# Tuning an antibody Fv against an acyl carrier protein

The target was an acyl carrier protein from Erysipelotrichales, a member of the family that shuttles growing acyl chains between enzymes. The site spanned helices and loops where exposed hydrophobic side chains lay beside acidic ones. All structures and binding effects here were computed, not measured, and may be mistaken.

Target sequence: MEYFDRIKEVLNDKLHGKELTLDSSFRDLGIDSLDLVDLVFELEEEIGVEFEDEELMSITTVKDLLTLIDKKTA

Starting Fv, the first lead: VH: EVQLQESGPGLVKPSQSLSLTCTVTGYSIIGFISYNWLRQLPGNKLEWMGYIRLRGRIVYNPSLKRRISITRDTSKNQFFLQLNSVTTEDTATYYCARLEIALFTMTYYWGQGTSVTVSS VL: DIQMTQTTSSLSASLGDRVTISCRASQDISNYLNWYQQKPDGTVKLLIYYASKLQSGVPSRFSGSGSGTDYSLTISNLDQDDIATYFCQQFRSNPYTFGGGTKLEIK

Computed backbone of the complex, before any changes:
């Protein structure tokens, strides 16, 4: 299941015209910690899972988040 | 600044339940927040026991999951540990700790610790 | 479970020295390793996370290094305030296990 478009939708108001790619760093996109927490919370609710603390440490880029989602939804 | 304080009985009899309270003061909501319980057994043996996430997710150390319960009262900023069917091997100093994770950074605030002895 | 080994249980050094405390994991932990300082009064502070990153407020004379299974904490310019027991912890997978600690004394 592809969640890239969902991430783009949730972040749309925060991107300020920046292009979202798999290699986009949340920090370089200007996404602060609160925005990231809100994004992950919405995704967890949609998927019906919660990520472990060590998994949360791995989230730096859009690809990192998608990889984690794939792991939890297999 | 976030501060944590453990409280509860210092002496518990074998086969009973150990109950501890973590009271949190100060405030910072930045990142993914979990409240952890840890203990230090004799011989400098630190053990992570489990956590409760601010949003309610609970994760336990598998070695304890049959006996442990972690709960919260967000209205009082309190988190609770219950360990059932204790033995003398549960004699330890118990800590609560707040872990904050965001954007590949970690901050971890520990309480001062409280000593619990399990003996008849 | 991932076992963490600190083979040196006690270490004695002089003020101003540089000391290195070692920690070994039973399998690759991919830099998911934390270092903690426990003062004699029992208080615990995180010093280093993800093998080499300093927590805010930790003096730069503390540094962490290593990869895979072998990790080290280095304390430079030893200060009286560094009298403590130092623990490593893997943060790779549940249960998040600790090493046995290395007690540092200033002679």
């Amino acid at each position: 299941m592809e969640y890239f478009d969902r991430i783009k939708e949730v972040l749309n108001d925060k991107l300020h015209g920046k292009e979202l790619t798999l290699d986009s760093s949340f920090r370089d996109l200007g996404i602060d910690s609160l925005d990231l927490v809100d994004l992950v919370f919405e995704l967890e609710e949609e998927i019906g899972v919660e990520f472990e603390d060590e998994e949360l440490m791995s989230i730096t880029t859009v690809k990192d988040l998608l990889t984690l989602i794939d792991k939890k939804t297999a | 600044e976030v501060q944590l304080q453990e409280s509860g009985p210092g002496l518990v009899k074998p086969s009973q339940s150990l109950s501890l309270t973590c009271t949190v003061t100060g405030y910072s909501i930045i990142g993914f927040i979990s409240y952890n319980w840890l203990r230090q057994l004799p011989g400098n043996k630190l053990e992570w026991m489990g956590y409760i996430r601010l949003r309610g997710r609970i994760v336990y150390n598998p070695s304890l999951k049959r006996r442990i319960s972690i709960t919260r009262d967000t209205s009082k900023n309190q988190f609770f540990l219950q360990l059932n069917s204790v033995t003398t091997e549960d004699t330890a100093t118990y800590y609560c700790a707040r872990l904050e994770i965001a954007l590949f950074t970690m901050t971890y605030y520990w309480g001062q610790g409280t000593s619990v002895t399990v003996s008849s | 479970d991932i076992q963490m080994t600190q083979t040196t249980s006690s270490l004695s050094a002089s003020l101003g020295d540089r000391v290195t405390i070692s920690c070994r994991a039973s399998q690759d932990i991919s830099n998911y390793l934390n270092w903690y300082q426990q003062k004699p009064d029992g208080t615990v502070k995180l010093l280093i996370y993800y093998a080499s990153k300093l927590q805010s407020g930790v003096p730069s004379r503390f540094s962490g290094s290593g990869s895979g299974t072998d990790y080290s904490l280095t304390i430079s310019n030893l200060d009286q305030d560094d009298i403590a027991t130092y623990f490593c912890q893997q943060f790779r997978s549940n249960p998040y296990t600790f090493g046995g600690g290395t007690k540092l004394e200033i002679k």

Residues are numbered sequentially along each chain, without an antibody numbering scheme.

## 1. Heavy-chain L54→Q + light-chain Y32→F + light-chain N94→L

Predicted affinity rose sharply, and this mutant became the current lead. In CDR-H2, Q54 rested against target F41, where leucine had made no lasting contact. In CDR-L1, F32 settled against target E54, which tyrosine had only grazed, while L94 in CDR-L3 just reached target E52. Heavy-chain R53 and R55 also gained salt bridges to target E50. Better charge pairing may have helped, but no single mutation could be credited.

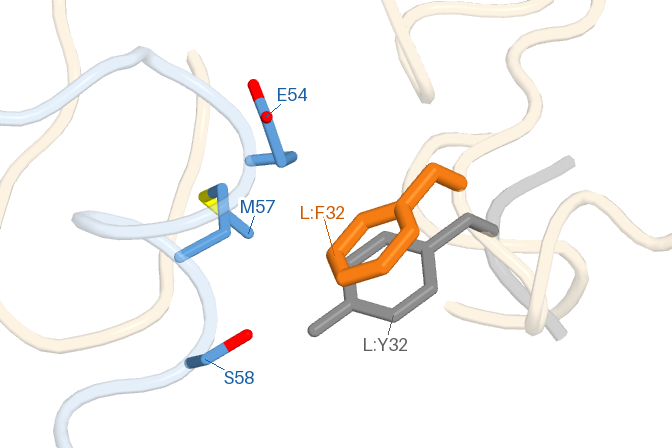
Light-chain Y32→F near target E54, M57 and S58, with the old side chain gray, the new one orange and target residues blue. Dashes in these pictures mark polar contacts in a single prediction; the discussion ignores those that don't recur across predictions.

## 2. Heavy-chain R55→D + heavy-chain F104→E + light-chain Y96→P

Predicted affinity fell steeply, and the mutant could not be placed reliably on the target. In the current lead, R55 had formed salt bridges with target E44 and E50, F104 had brushed target M57 and T60, and Y96 had hydrogen-bonded to target D53. New carboxylates facing an acidic surface were plausibly repelled, and proline could not supply the tyrosine's hydrogen bond.

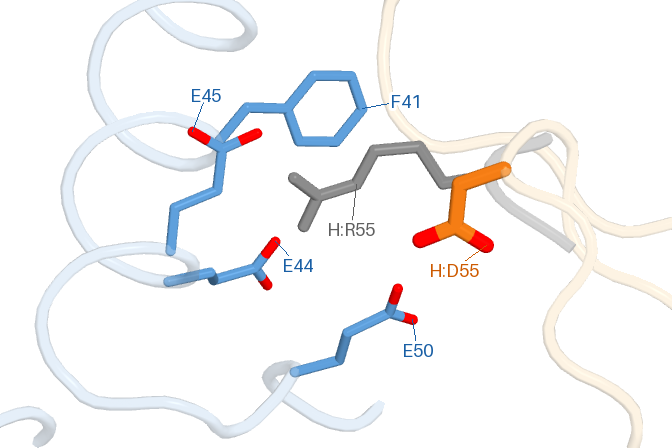
Heavy-chain R55→D, laid onto the earlier design's pose, with target F41, E44, E45 and E50.

## 3. Heavy-chain I29→S

This mutation increased predicted affinity and was carried forward. Neither isoleucine nor serine held a stable target contact from this CDR-H1 position, and heavy-chain Y51 lost its hydrogen bond to target E52. The contacts therefore did not explain the gain, although an effect on loop shape was possible.

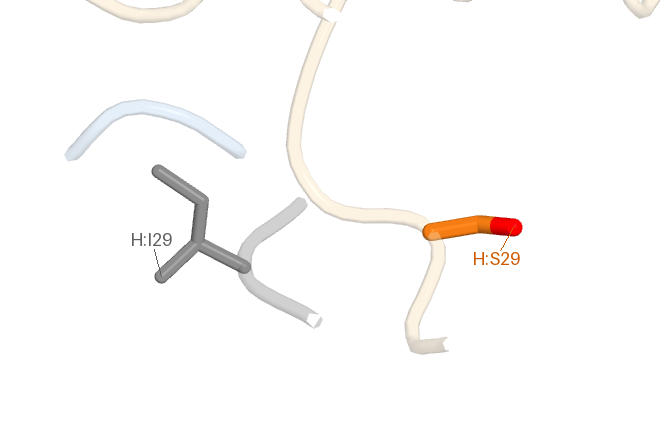
Heavy-chain I29→S, with the old binder laid onto the new pose and no target residue close enough to draw.

## 4. Heavy-chain I101→F

With phenylalanine at this CDR-H3 position, predicted affinity decreased. The ring touched target D53, L56 and M57, just as isoleucine had. Elsewhere, new hydrogen bonds formed to target D53, but heavy-chain R55 lost target E50, and light-chain F32 and Y49 lost target E54 and M57, respectively. The extra bulk may have displaced the surrounding interface. Isoleucine stayed.

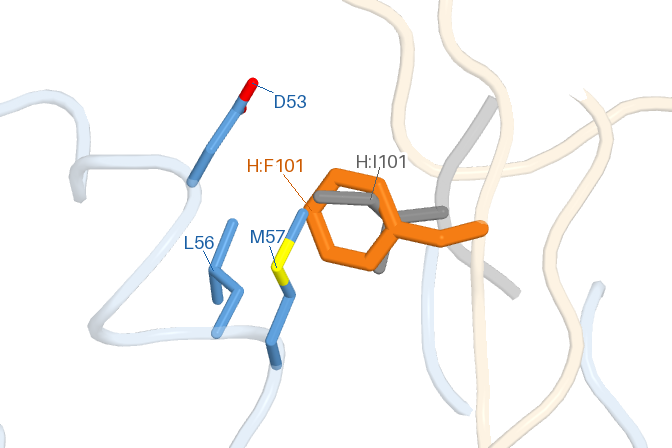
Heavy-chain I101→F with target D53, L56 and M57.

## 5. Heavy-chain I30→T + heavy-chain L103→F

Predicted affinity was essentially unchanged, so the current lead was kept. T30, like isoleucine, only skimmed target S33, L34 and V37. In CDR-H3, F103 turned leucine's glancing contacts into packing against target F26, R27, D32, S33 and L36, and its backbone hydrogen-bonded to target R27. Either these contacts added little or the threonine offset them.

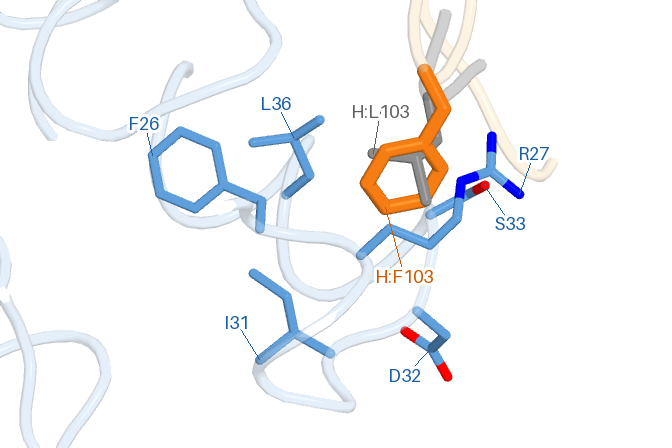
Heavy-chain L103→F with target F26, R27, I31, D32, S33 and L36.

## 6. Heavy-chain R57→K + heavy-chain I101→W

The pair brought a large decrease in predicted affinity and was dropped. K57 preserved arginine's salt bridge to target E52, and W101 kept isoleucine's partners while adding a hydrogen bond to target D53. However, heavy-chain R55 lost target E50, heavy-chain M106 lost target M57, and light-chain F32 lost target E54. The resemblance to mutant 4 suggested crowding at position 101, though lysine may have contributed.

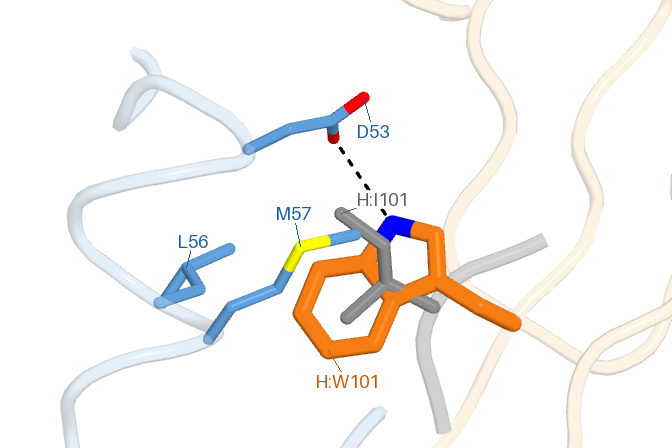
Heavy-chain I101→W with target D53, L56 and M57.

## 7. Heavy-chain L103→F + heavy-chain F104→V

Predicted affinity rose, making this mutant the current lead. F103 again covered target F26, R27, D32, S33 and L36. V104 nestled against target M57, which the larger phenylalanine had only brushed, and the backbone of heavy-chain I30 gained a hydrogen bond to target S33. A smaller neighbor may have let F103 seat better, but this mutant also differed from mutant 5 in keeping I30, and neither mutation was tested alone.

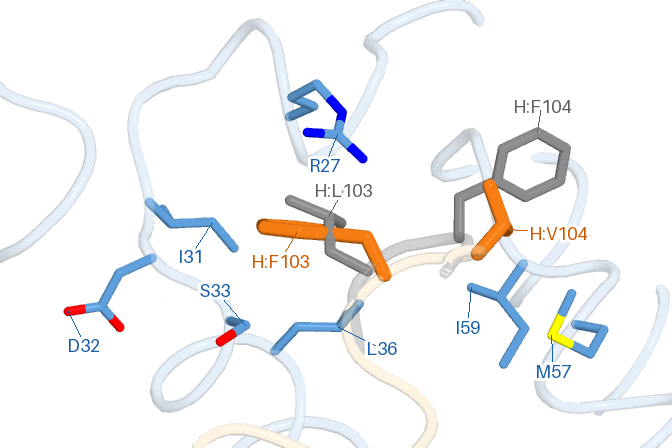
Heavy-chain L103→F + F104→V with target R27, I31, D32, S33, L36, M57 and I59.

## 8. Heavy-chain R57→F

This single mutation sent predicted affinity far below that of the current lead. Phenylalanine still lay against target E50 but could not replace arginine's salt bridge to target E52. Nearby, heavy-chain R55 exchanged target E44 and E50 for E45. Packing alone appeared insufficient on this acidic stretch, and R57 was retained.

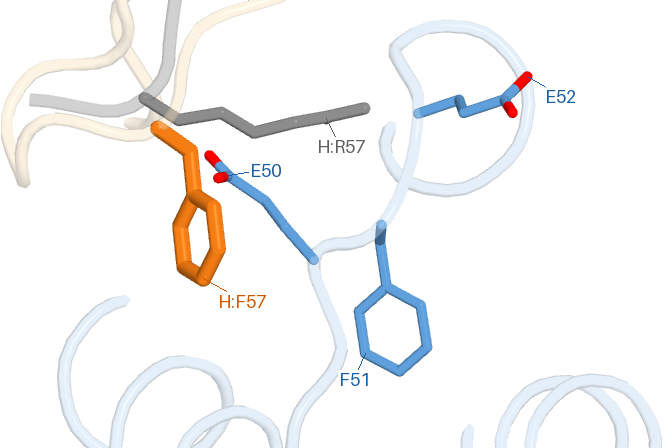
Heavy-chain R57→F with target E50, F51 and E52.

## 9. Heavy-chain F32→Y + light-chain Y50→L

Predicted affinity decreased greatly, and neither mutation was kept. Heavy-chain F32 had sat on target V37, V40, F41 and L56. Tyrosine gained a hydrogen bond to target E44 but left V37, while heavy-chain R55 lost target E50. L50 in CDR-L2 made firmer contact with target M57 than tyrosine had. The new hydroxyl may have drawn the heavy-chain ring off its hydrophobic seat, though the two effects were not separated.

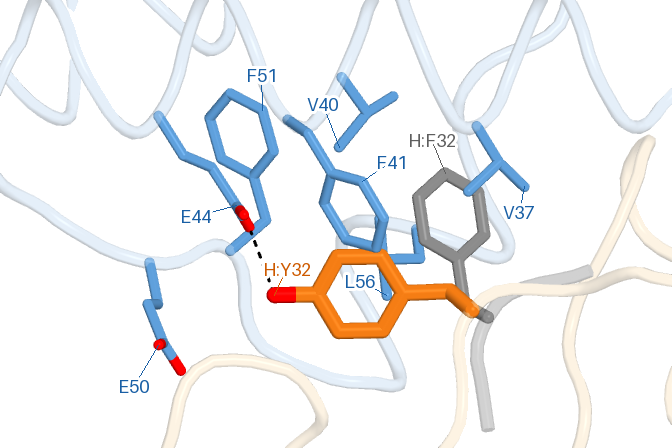
Heavy-chain F32→Y with target V37, V40, F41, E44, E50, F51 and L56.

## 10. Heavy-chain F103→Y + light-chain F32→H

A steep fall in predicted affinity left the current lead in place. Y103 retained phenylalanine's partners and added a hydrogen bond to the backbone of target I31, while H32 still touched target E54. Meanwhile, heavy-chain R53 lost target E50 and heavy-chain V104 lost target M57. Both rings became more polar and may have been costlier to bury, but the local contacts explained little of the fall.

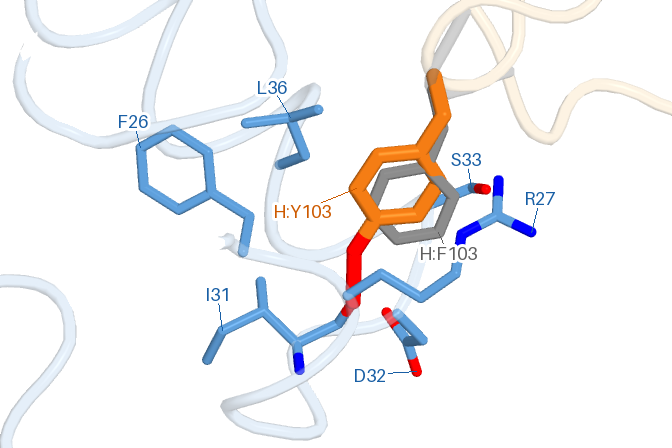
Heavy-chain F103→Y with target F26, R27, I31, D32, S33 and L36.

## 11. Heavy-chain R53→Y + heavy-chain R55→I

Predicted affinity fell heavily, and the mutant was set aside. R53 had formed salt bridges with target E50 and D53, and R55 with E44 and E50; they had also hydrogen-bonded to the backbones of target F51 and F41, respectively. Y53 merely leaned on target L56, and I55 on F41. Heavy-chain R57 lost its bridge to target E52 too. Dismantling this charged network was the likely cause.

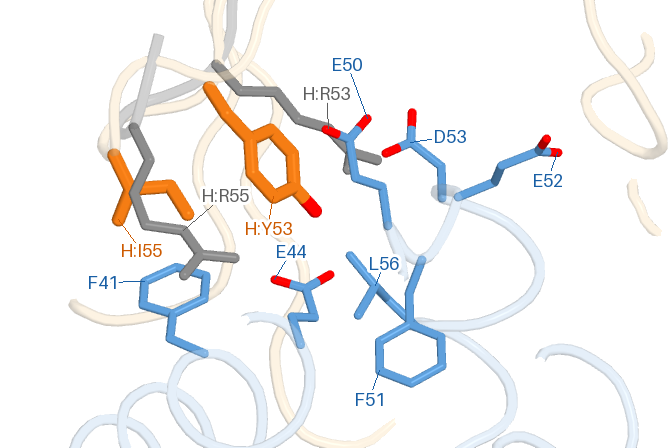
Heavy-chain R53→Y + R55→I with target F41, E44, E50, F51, E52, D53 and L56.

## 12. Heavy-chain F32→V + heavy-chain F103→N

Here predicted affinity decreased sharply, so both phenylalanines stayed. V32 held target F41 and L56 but no longer reached V37 or V40. N103 held target S33 and L36 but gave up F26, R27 and D32. Salt bridges from heavy-chain R55 to target E50 and light-chain R92 to target E54 also disappeared. The smaller side chains probably left too much hydrophobic surface uncovered.

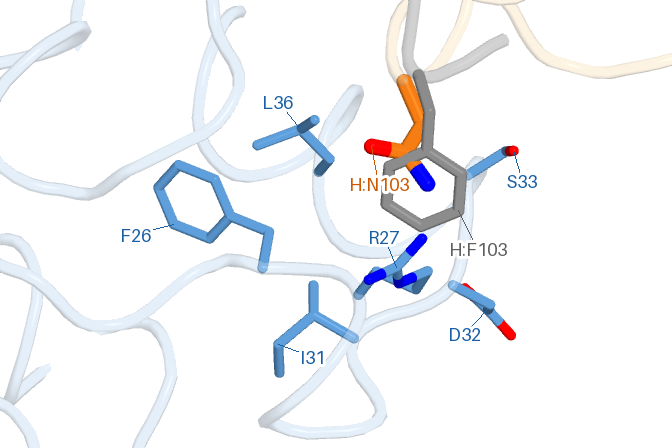
Heavy-chain F103→N with target F26, R27, I31, D32, S33 and L36.

## 13. Heavy-chain S29→K + heavy-chain R55→T + light-chain F91→D

The fall in predicted affinity was large, no dependable binding arrangement emerged, and the mutant was discarded. S29 had only grazed target L34, but R55 had paired with target E44 and E50, and F91 in CDR-L3 had lain across target E54 and M57. As in mutant 2, removing R55 while adding acid plausibly worked against the target's negative charge.

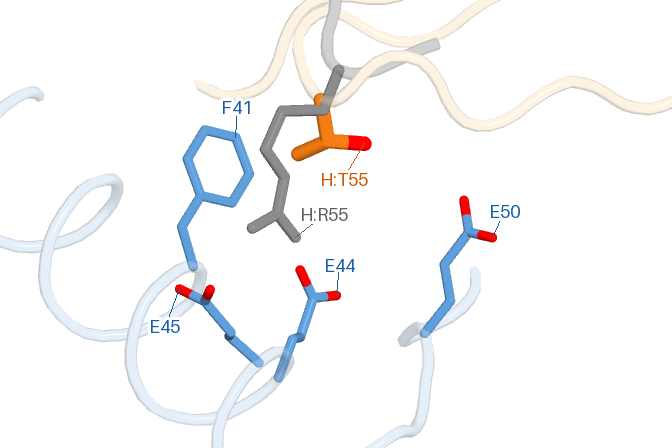
Heavy-chain R55→T with target F41, E44, E45 and E50.

## 14. Heavy-chain S29→W + heavy-chain R57→N + light-chain F91→K

Predicted affinity ended well below that of the current lead, which stood. W29 made no more of target L34 than serine had. N57 hydrogen-bonded to target E50 but forfeited the E52 salt bridge. K91 traded packing on target E54 and M57 for a salt bridge to D53, and light-chain Y96 lost its hydrogen bond to that aspartate. The relocated positive charge apparently did not repay these losses.

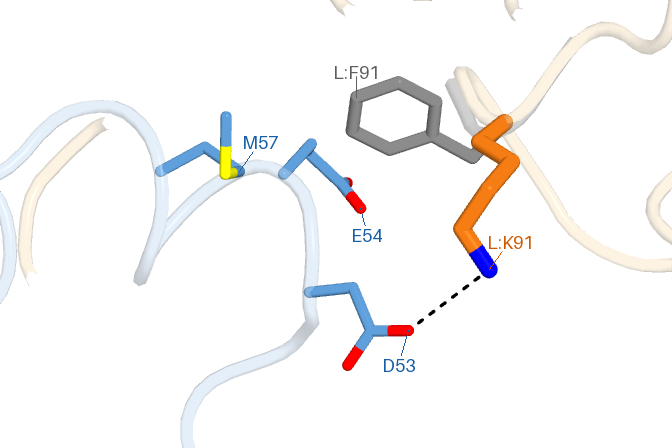
Light-chain F91→K with target D53, E54 and M57.

## 15. Heavy-chain I101→W + light-chain Y50→L

These mutations produced a large decrease in predicted affinity and were not kept. W101 touched target L56 and M57 but lost D53, and L50 gave up tyrosine's faint contact with M57. Heavy-chain F103 slipped off target R27 and D32, and heavy-chain I30 lost its bond to target S33. Crowding at position 101 again fitted, although Y50→L had also appeared in the much poorer mutant 9.

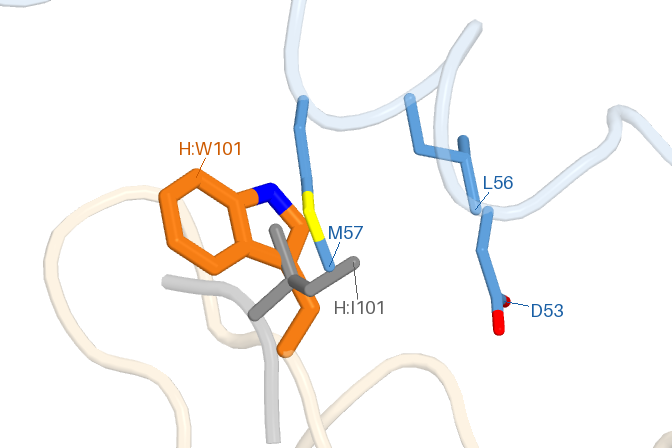
Heavy-chain I101→W with target D53, L56 and M57.

## The final design and what the predictions favored

Mutant 7 was the best overall, with a confidently modelled interface and predicted affinity far above the start. It carried heavy-chain I29→S + L54→Q + L103→F + F104→V and light-chain Y32→F + N94→L.

Final Fv: VH: EVQLQESGPGLVKPSQSLSLTCTVTGYSSIGFISYNWLRQLPGNKLEWMGYIRQRGRIVYNPSLKRRISITRDTSKNQFFLQLNSVTTEDTATYYCARLEIAFVTMTYYWGQGTSVTVSS VL: DIQMTQTTSSLSASLGDRVTISCRASQDISNFLNWYQQKPDGTVKLLIYYASKLQSGVPSRFSGSGSGTDYSLTISNLDQDDIATYFCQQFRSLPYTFGGGTKLEIK

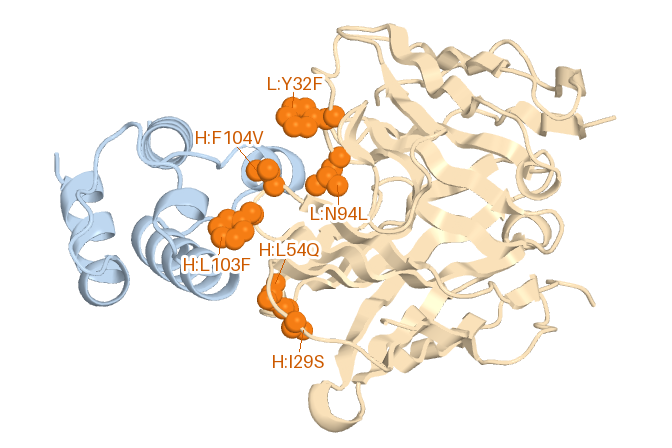
The final complex, with the target pale blue, the binder pale orange and side chains that differ from the start as orange spheres.

The predictions favored arginines at heavy-chain 53, 55 and 57, facing target E44, E50, E52 and D53. Beside them, they favored fitted hydrophobic side chains: heavy-chain F32 over target V37, V40, F41 and L56, heavy-chain F103 near target F26 and L36, and compact heavy-chain I101 and V104 at target M57. Light-chain F32, F91 and R92 at target E54, and Y96 at D53, completed the interface. Serine was preferred to isoleucine at heavy-chain 29, for reasons the contacts did not reveal.

Much of this evidence came from combined mutations. With that caution, the predictions argued against replacing the CDR-H2 arginines, adding acidic residues, putting a large ring at heavy-chain 101, or making the interface phenylalanines smaller or more polar. An extra hydrogen bond did not make up for disturbed packing and salt bridges.